# Refining a nanobody against a Pectobacterium type IV pilus protein

The target was a type IV pilus protein from Pectobacterium, possibly a single domain of it, and the binder was a 116-residue nanobody.

Target sequence: MANMLLLITAILLAYFPGNSVAQGKSPAKYTVQPWVACINAASVKYFIDTLLIEAVMEQESSFNPHAVNRSNSDGSADYGLMMVNSGNIPKLIREGIISTEQDLLDKPCLNIQIGTRLLASHFQVCGITWNCLGSYNAGFGDKRHRLRENYADIIWKRYERLLRERRGIVLK

Starting nanobody: QLQLVESGGGLVQAGGSMRLSCAASGSIISDYMGWHRQAPGKQRELVAAIHGDITAYDDSVKGRFTISRDNTKNTVYLQMNSLKVEDTAVYYCARLPSYSPFGIYWGQGTQVTVSS

Computed backbone of the complex, before any changes:
Amino acid sequence: MANMLLLITAILLAYFPGNSVAQGKSPAKYTVQPWVACINAASVKYFIDTLLIEAVMEQESSFNPHAVNRSNSDGSADYGLMMVNSGNIPKLIREGIISTEQDLLDKPCLNIQIGTRLLASHFQVCGITWNCLGSYNAGFGDKRHRLRENYADIIWKRYERLLRERRGIVLK
Amino acid sequence: QLQLVESGGGLVQAGGSMRLSCAASGSIISDYMGWHRQAPGKQRELVAAIHGDITAYDDSVKGRFTISRDNTKNTVYLQMNSLKVEDTAVYYCARLPSYSPFGIYWGQGTQVTVSS
């Protein structure tokens, strides 16, 4: 009797993503280290530098594989390490890449692959540029140029720091 | 400036094999190297890439194509086996250096035509 109630309580806490204990009270900082191998694989597959993927991942989720944003003004949600937008889910299901949106949280390395693929697809649409990278956050709308630039500036600063720290490269 | 020169393209029968080469004018040991292709009316797409010991392939070529590199010759190869008419495209060598996320260097391209 008591063991079943404790199991139910533990299961309910694990399944409430908005639970403040699970989201806001973790003492351990999320880091990139568990994901380095998956980032390397995505980097080669999509021809995108690992530090750019890391910079985007840091900005999107702070390396939290369980990150969720449900506050987008268009009613969409974002999931996991690369904050994959829910608008992509129907196509991903048709392609057999995921079964449900929960896979984007439960399979962090798949999330990295999908997010990196999306980034690559954006470059195909508008070119391999900093402004085009901003479309990962702000989309392609004509009136969103400043939003794309703002996002790109944030990613640039993260990328520049990573180049300096990891490769000893100082950009002019 | 690093330059990339592709060679080895041409006409081949379906089911045949062909090897593309990409000679770089400088060291490629630390860089991402890849082969992209562009079929008529299509966007350029990544076919195969290599960085260090890690390789990746587009699903349509897995098991048929092999990317490799010879760092002493600064050369990257694409071995293409069991060629299909769908593989007809201009094939471009690509280099992404470790100091710029957007500085992809492209070769001039080499035509591969697979006849039925």

The site had two parts. A helix and loop spanning target N40 to L52 presented V44, K45 and F47 to the nanobody's CDRs and framework, while a largely hydrophobic patch, including target F123, I128, W130, L133 and Y159, met CDR3. Numbering is sequential along each chain and follows no antibody scheme.

Every structure and binding outcome here was predicted, and none was measured. Each mutant was made from the best design so far, the incumbent, and compared with it.

## 1. G34L

The CDR1 substitution G34L was flagged as probably far looser than the incumbent. Binder G34 had only grazed target F47, and with leucine there the nanobody could not be placed confidently. Glycine has no side chain, so it may have left room that leucine filled. The starting design stayed.

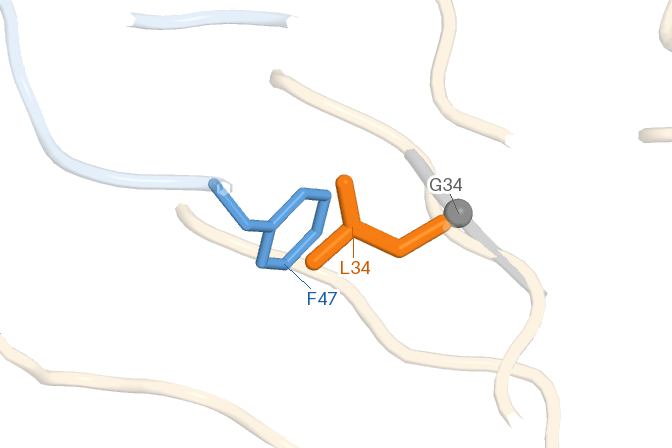
G34L laid onto the earlier pose near target F47, with the old residue in gray, the new one in orange and the target's residues in blue. Here and below, any dashes link polar atoms that lie close in one sampled model; the description keeps to bonds found in a majority of the models.

## 2. A94M

When A94M was applied in CDR3, binding was predicted to weaken greatly. The methyl group of binder A94 had rested against target F47, whereas the mutant gave no reliable complex. Methionine is also hydrophobic but much longer, which suggested a lack of space. Alanine was kept.

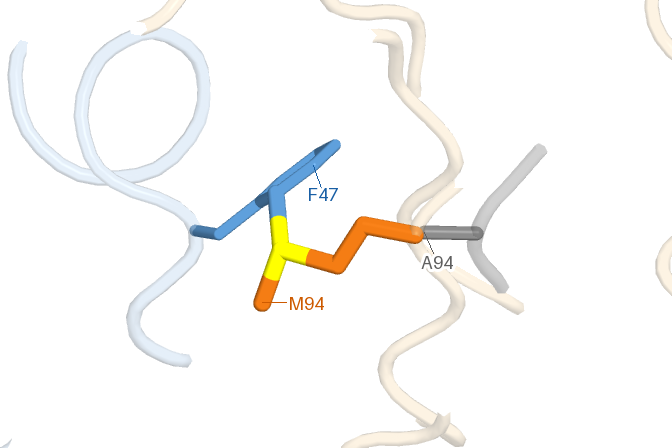
A94M beside target F47.

## 3. A56S

The binder was next modified through A56S in CDR2, and its predicted affinity held steady. Serine lay against target V44 and K45 just as alanine had. Its hydroxyl made no new hydrogen bond to the target, and the incumbent remained.

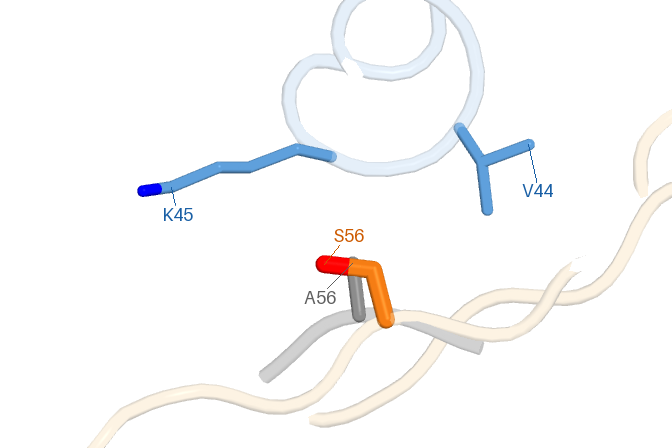
A56S with target V44 and K45.

## 4. R95Q

With R95Q in CDR3, the computed affinity rose. Both arginine and glutamine made only marginal contact with target F47, and neighbouring binder L96 lost its packing against target I48. These contacts did not explain the gain, though removing a positive charge might have acted indirectly on the loop. This mutant became the incumbent.

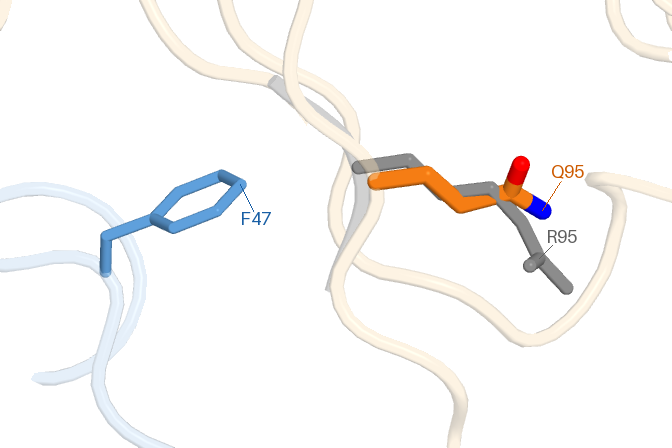
R95Q near target F47.

## 5. F102M

F102M in CDR3 came out as probably far tighter than the incumbent. Binder F102 had nestled among target L52, F123, I128, T129, W130 and L133. Methionine kept all of these except L52, and binder L96 regained target I48. A flexible hydrophobic chain may have fitted this patch better than a rigid ring, even while touching less of it. F102M was carried forward with R95Q.

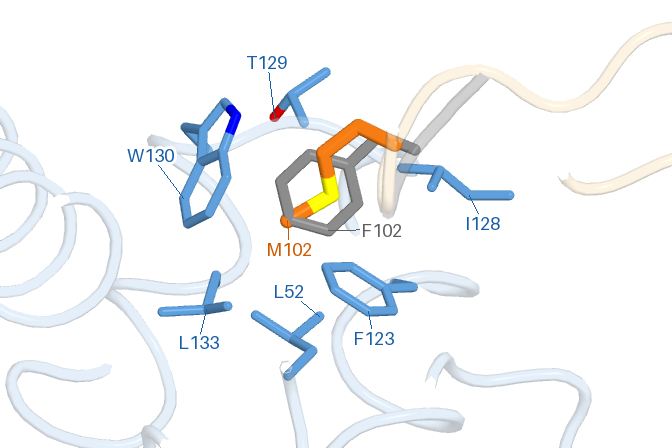
F102M among target L52, F123, I128, T129, W130 and L133.

## 6. M102S

When M102S was applied, the hold on the target was expected to weaken sharply. Binder M102 had occupied the patch around target F123 and W130, but no dependable pose emerged with serine. A short polar side chain presumably could not cover the surface that methionine and phenylalanine both reached. Methionine stayed.

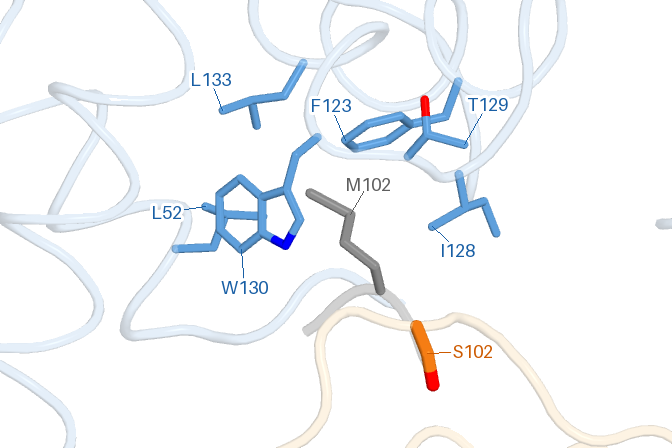
M102S with target L52, F123, I128, T129, W130 and L133.

## 7. A94D

Modifying CDR3 through A94D made the predicted affinity fall steeply. Alanine had contacted target F47, while the aspartate mutant had no convincing placement. Burying a charge against an aromatic ring is usually costly. Since uncharged methionine had also failed here, the position seemed to need a small side chain, and A94 was retained.

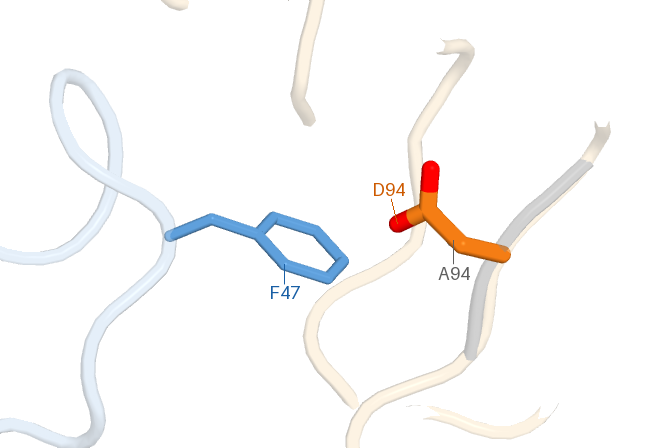
A94D laid onto the earlier pose beside target F47.

## 8. Y32L

With Y32L in CDR1, the modelled affinity rose. Binder Y32 had packed against target S43, V44, F47 and D49, with hydrogen bonds to S43 and the backbone of T50. Leucine kept only the hydrophobic contacts with V44 and F47, while binder L96 exchanged target I48 for D49.

Interface hydrogen bonds must repay the cost of stripping water from polar groups, so a compact nonpolar side chain may have been the better trade. Y32L joined R95Q and F102M in the incumbent.

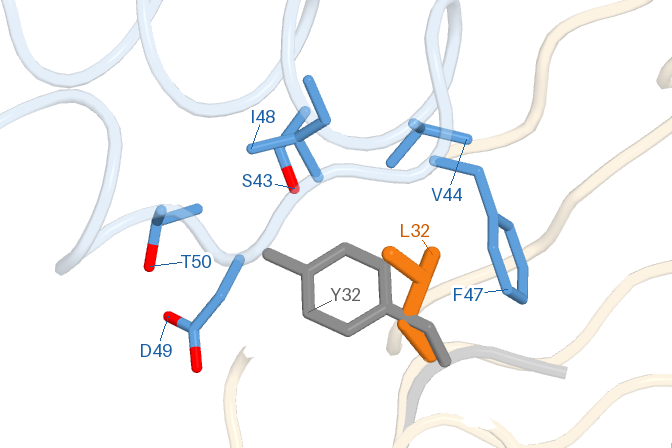
Y32L with target S43, V44, F47, I48, D49 and T50.

## 9. A56W

A56W in CDR2 was probably indistinguishable from the incumbent in affinity. Tryptophan met the same target residues as alanine, V44 and K45. Elsewhere, binder L96 regained target I48, but binder Q43 and R44 lost their contacts with target Q124, and binder L46 lost target Y46. With serine and tryptophan both tolerated, position 56 appeared to have room to spare. The substitution was not adopted.

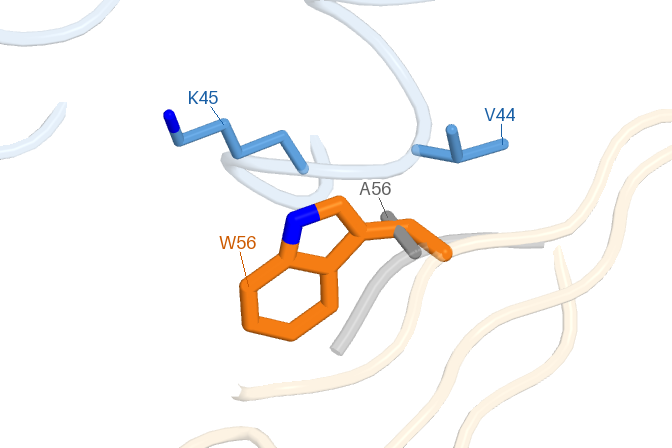
A56W against target V44 and K45.

## 10. M102S

When M102S was applied again, now alongside Y32L, binding was predicted to weaken greatly. This time the contacts could be read: serine only brushed target I128, giving up methionine's packing across the patch. Binder P101 also lost target L52, and the salt bridge between binder D59 and target K45 disappeared. This supported the inference that position 102 needed hydrophobic bulk, and M102 was kept.

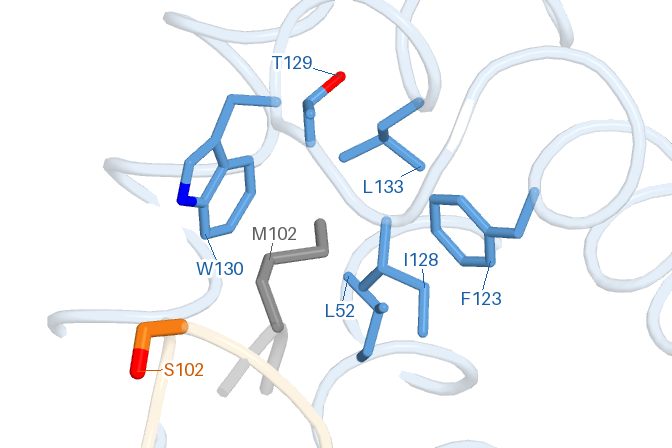
M102S facing target L52, F123, I128, T129, W130 and L133.

## 11. G34W

The binder was then altered through G34W in CDR1, and its computed affinity dropped far below the incumbent's. Glycine had made glancing contact with target F47, and tryptophan left the binding mode uncertain. As with leucine, crowding was the likely cause, so sparse contact need not mean spare room. Glycine remained.

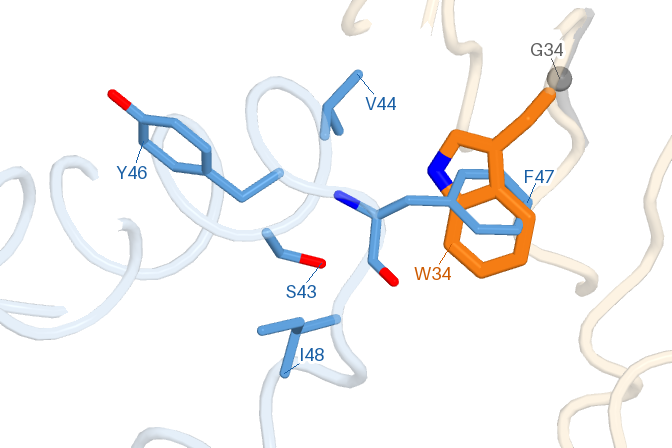
G34W laid onto the earlier pose near target S43, V44, Y46, F47 and I48.

## 12. L32G

With L32G in CDR1, the predicted affinity fell sharply. Binder L32 had covered target V44 and F47, and no trustworthy complex was found without its side chain. Tyrosine and leucine both supplied that packing, so the earlier gain was probably not a simple preference for smaller residues. Leucine was retained.

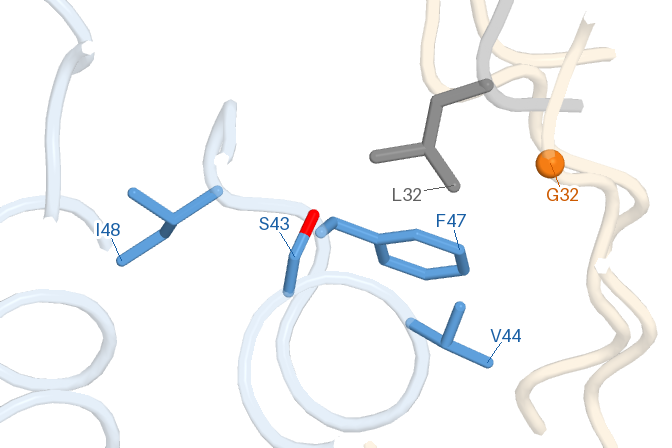
L32G with target S43, V44, F47 and I48.

## 13. S100W

S100W in CDR3 was flagged as probably no tighter or looser than the incumbent. Serine had lightly touched target Y159, and tryptophan merely skimmed W130, W156 and Y159. Being near aromatic residues apparently added little without close packing, and the incumbent stood.

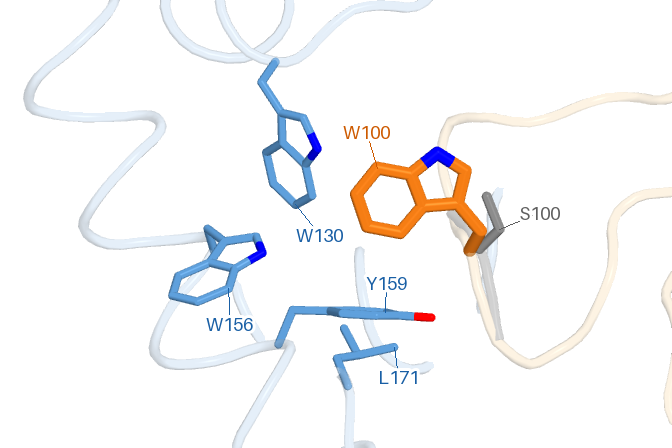
S100W near target W130, W156, Y159 and L171.

## 14. I104M

When I104M was applied in CDR3, binding was expected to persist about unchanged. Both side chains lay against target F47 and I128, although binder L96 lost its packing with F47 in the mutant. Hydrophobic residues of similar size seemed interchangeable here, and isoleucine stayed.

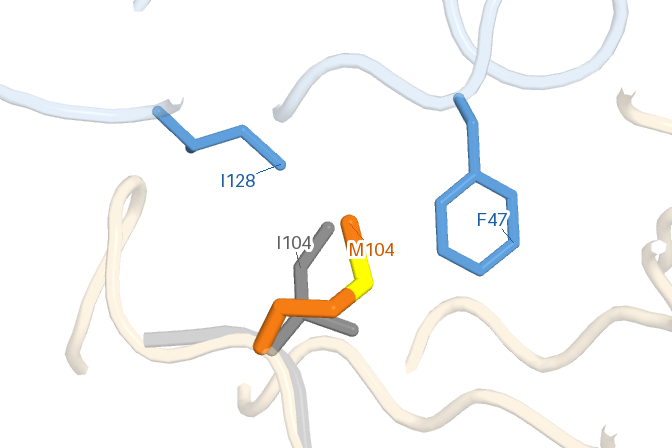
I104M with target F47 and I128.

## 15. A49F

Changing CDR2 through A49F sent the modelled affinity far down. Binder A49 had sat against target V44 and F47, while the phenylalanine mutant could not be positioned with confidence. A ring would suit these residues chemically, but it probably exceeded the available space. Alanine was kept.

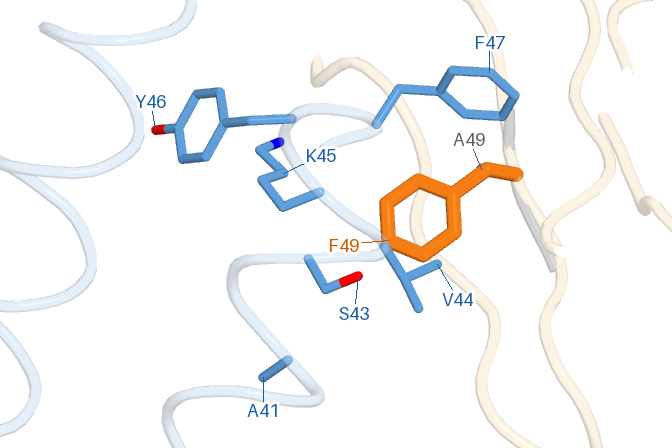
A49F laid onto the earlier pose beside target A41, S43, V44, K45, Y46 and F47.

## 16. Y99G

With Y99G in CDR3, the predicted affinity stayed about where it was. Tyrosine's packing against target I169 gave way to a hydrogen bond from the glycine backbone to target Y159. Binder S98 traded its packing and backbone hydrogen bond with target R167 for a different hydrogen bond to that residue. Gains and losses may have cancelled, and the incumbent was unchanged.

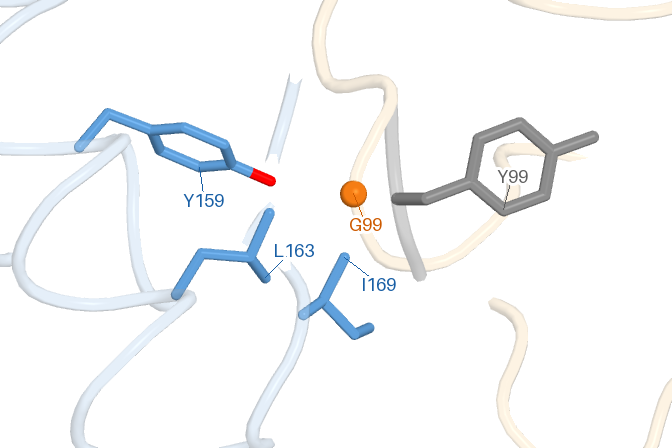
Y99G with target Y159, L163 and I169.

## The final design and what this target wants

The best design carried Y32L, R95Q and F102M. It was predicted to bind far better than the starting nanobody, and its interface was modelled with confidence.

Final nanobody: QLQLVESGGGLVQAGGSMRLSCAASGSIISDLMGWHRQAPGKQRELVAAIHGDITAYDDSVKGRFTISRDNTKNTVYLQMNSLKVEDTAVYYCAQLPSYSPMGIYWGQGTQVTVSS

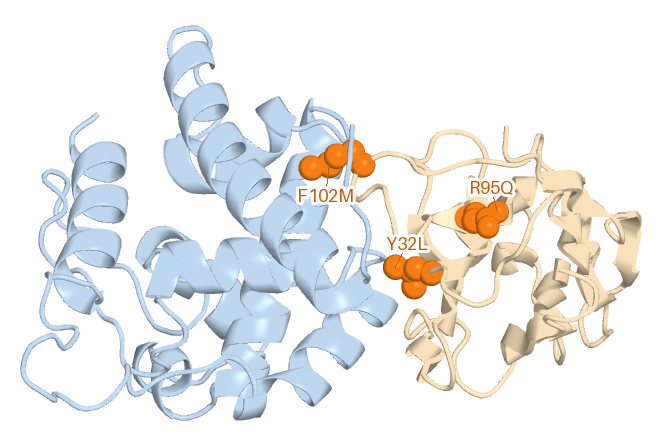
The final complex, with the target in pale blue, the binder in pale orange and the side chains from Y32L, R95Q and F102M as orange spheres.

The predictions favored a close, mostly nonpolar fit around target F47 and V44. Binder L32, H36, L46, A49, A94, L96 and I104 surrounded F47. Leucine served better than tyrosine at position 32, while positions 34, 49 and 94 did best with their original glycine or alanine.

At the patch around target F123, I128, W130 and L133, the predictions favored a sizeable hydrophobic side chain at binder position 102, with methionine well ahead of phenylalanine. Binder P101 packed alongside it. Polar contacts completed the interface, including binder D59 with target K45, R44 with target Q124 and S98 with target R167, though none was tested directly. Glutamine was preferred to arginine at binder position 95 for reasons the contacts left unclear, and positions 56, 99, 100 and 104 accepted the substitutions tried without benefit.

The changes to avoid, according to the predictions, were added bulk at binder positions 34, 49 and 94, an acidic residue at 94, and the loss of hydrophobic packing at 32 or 102.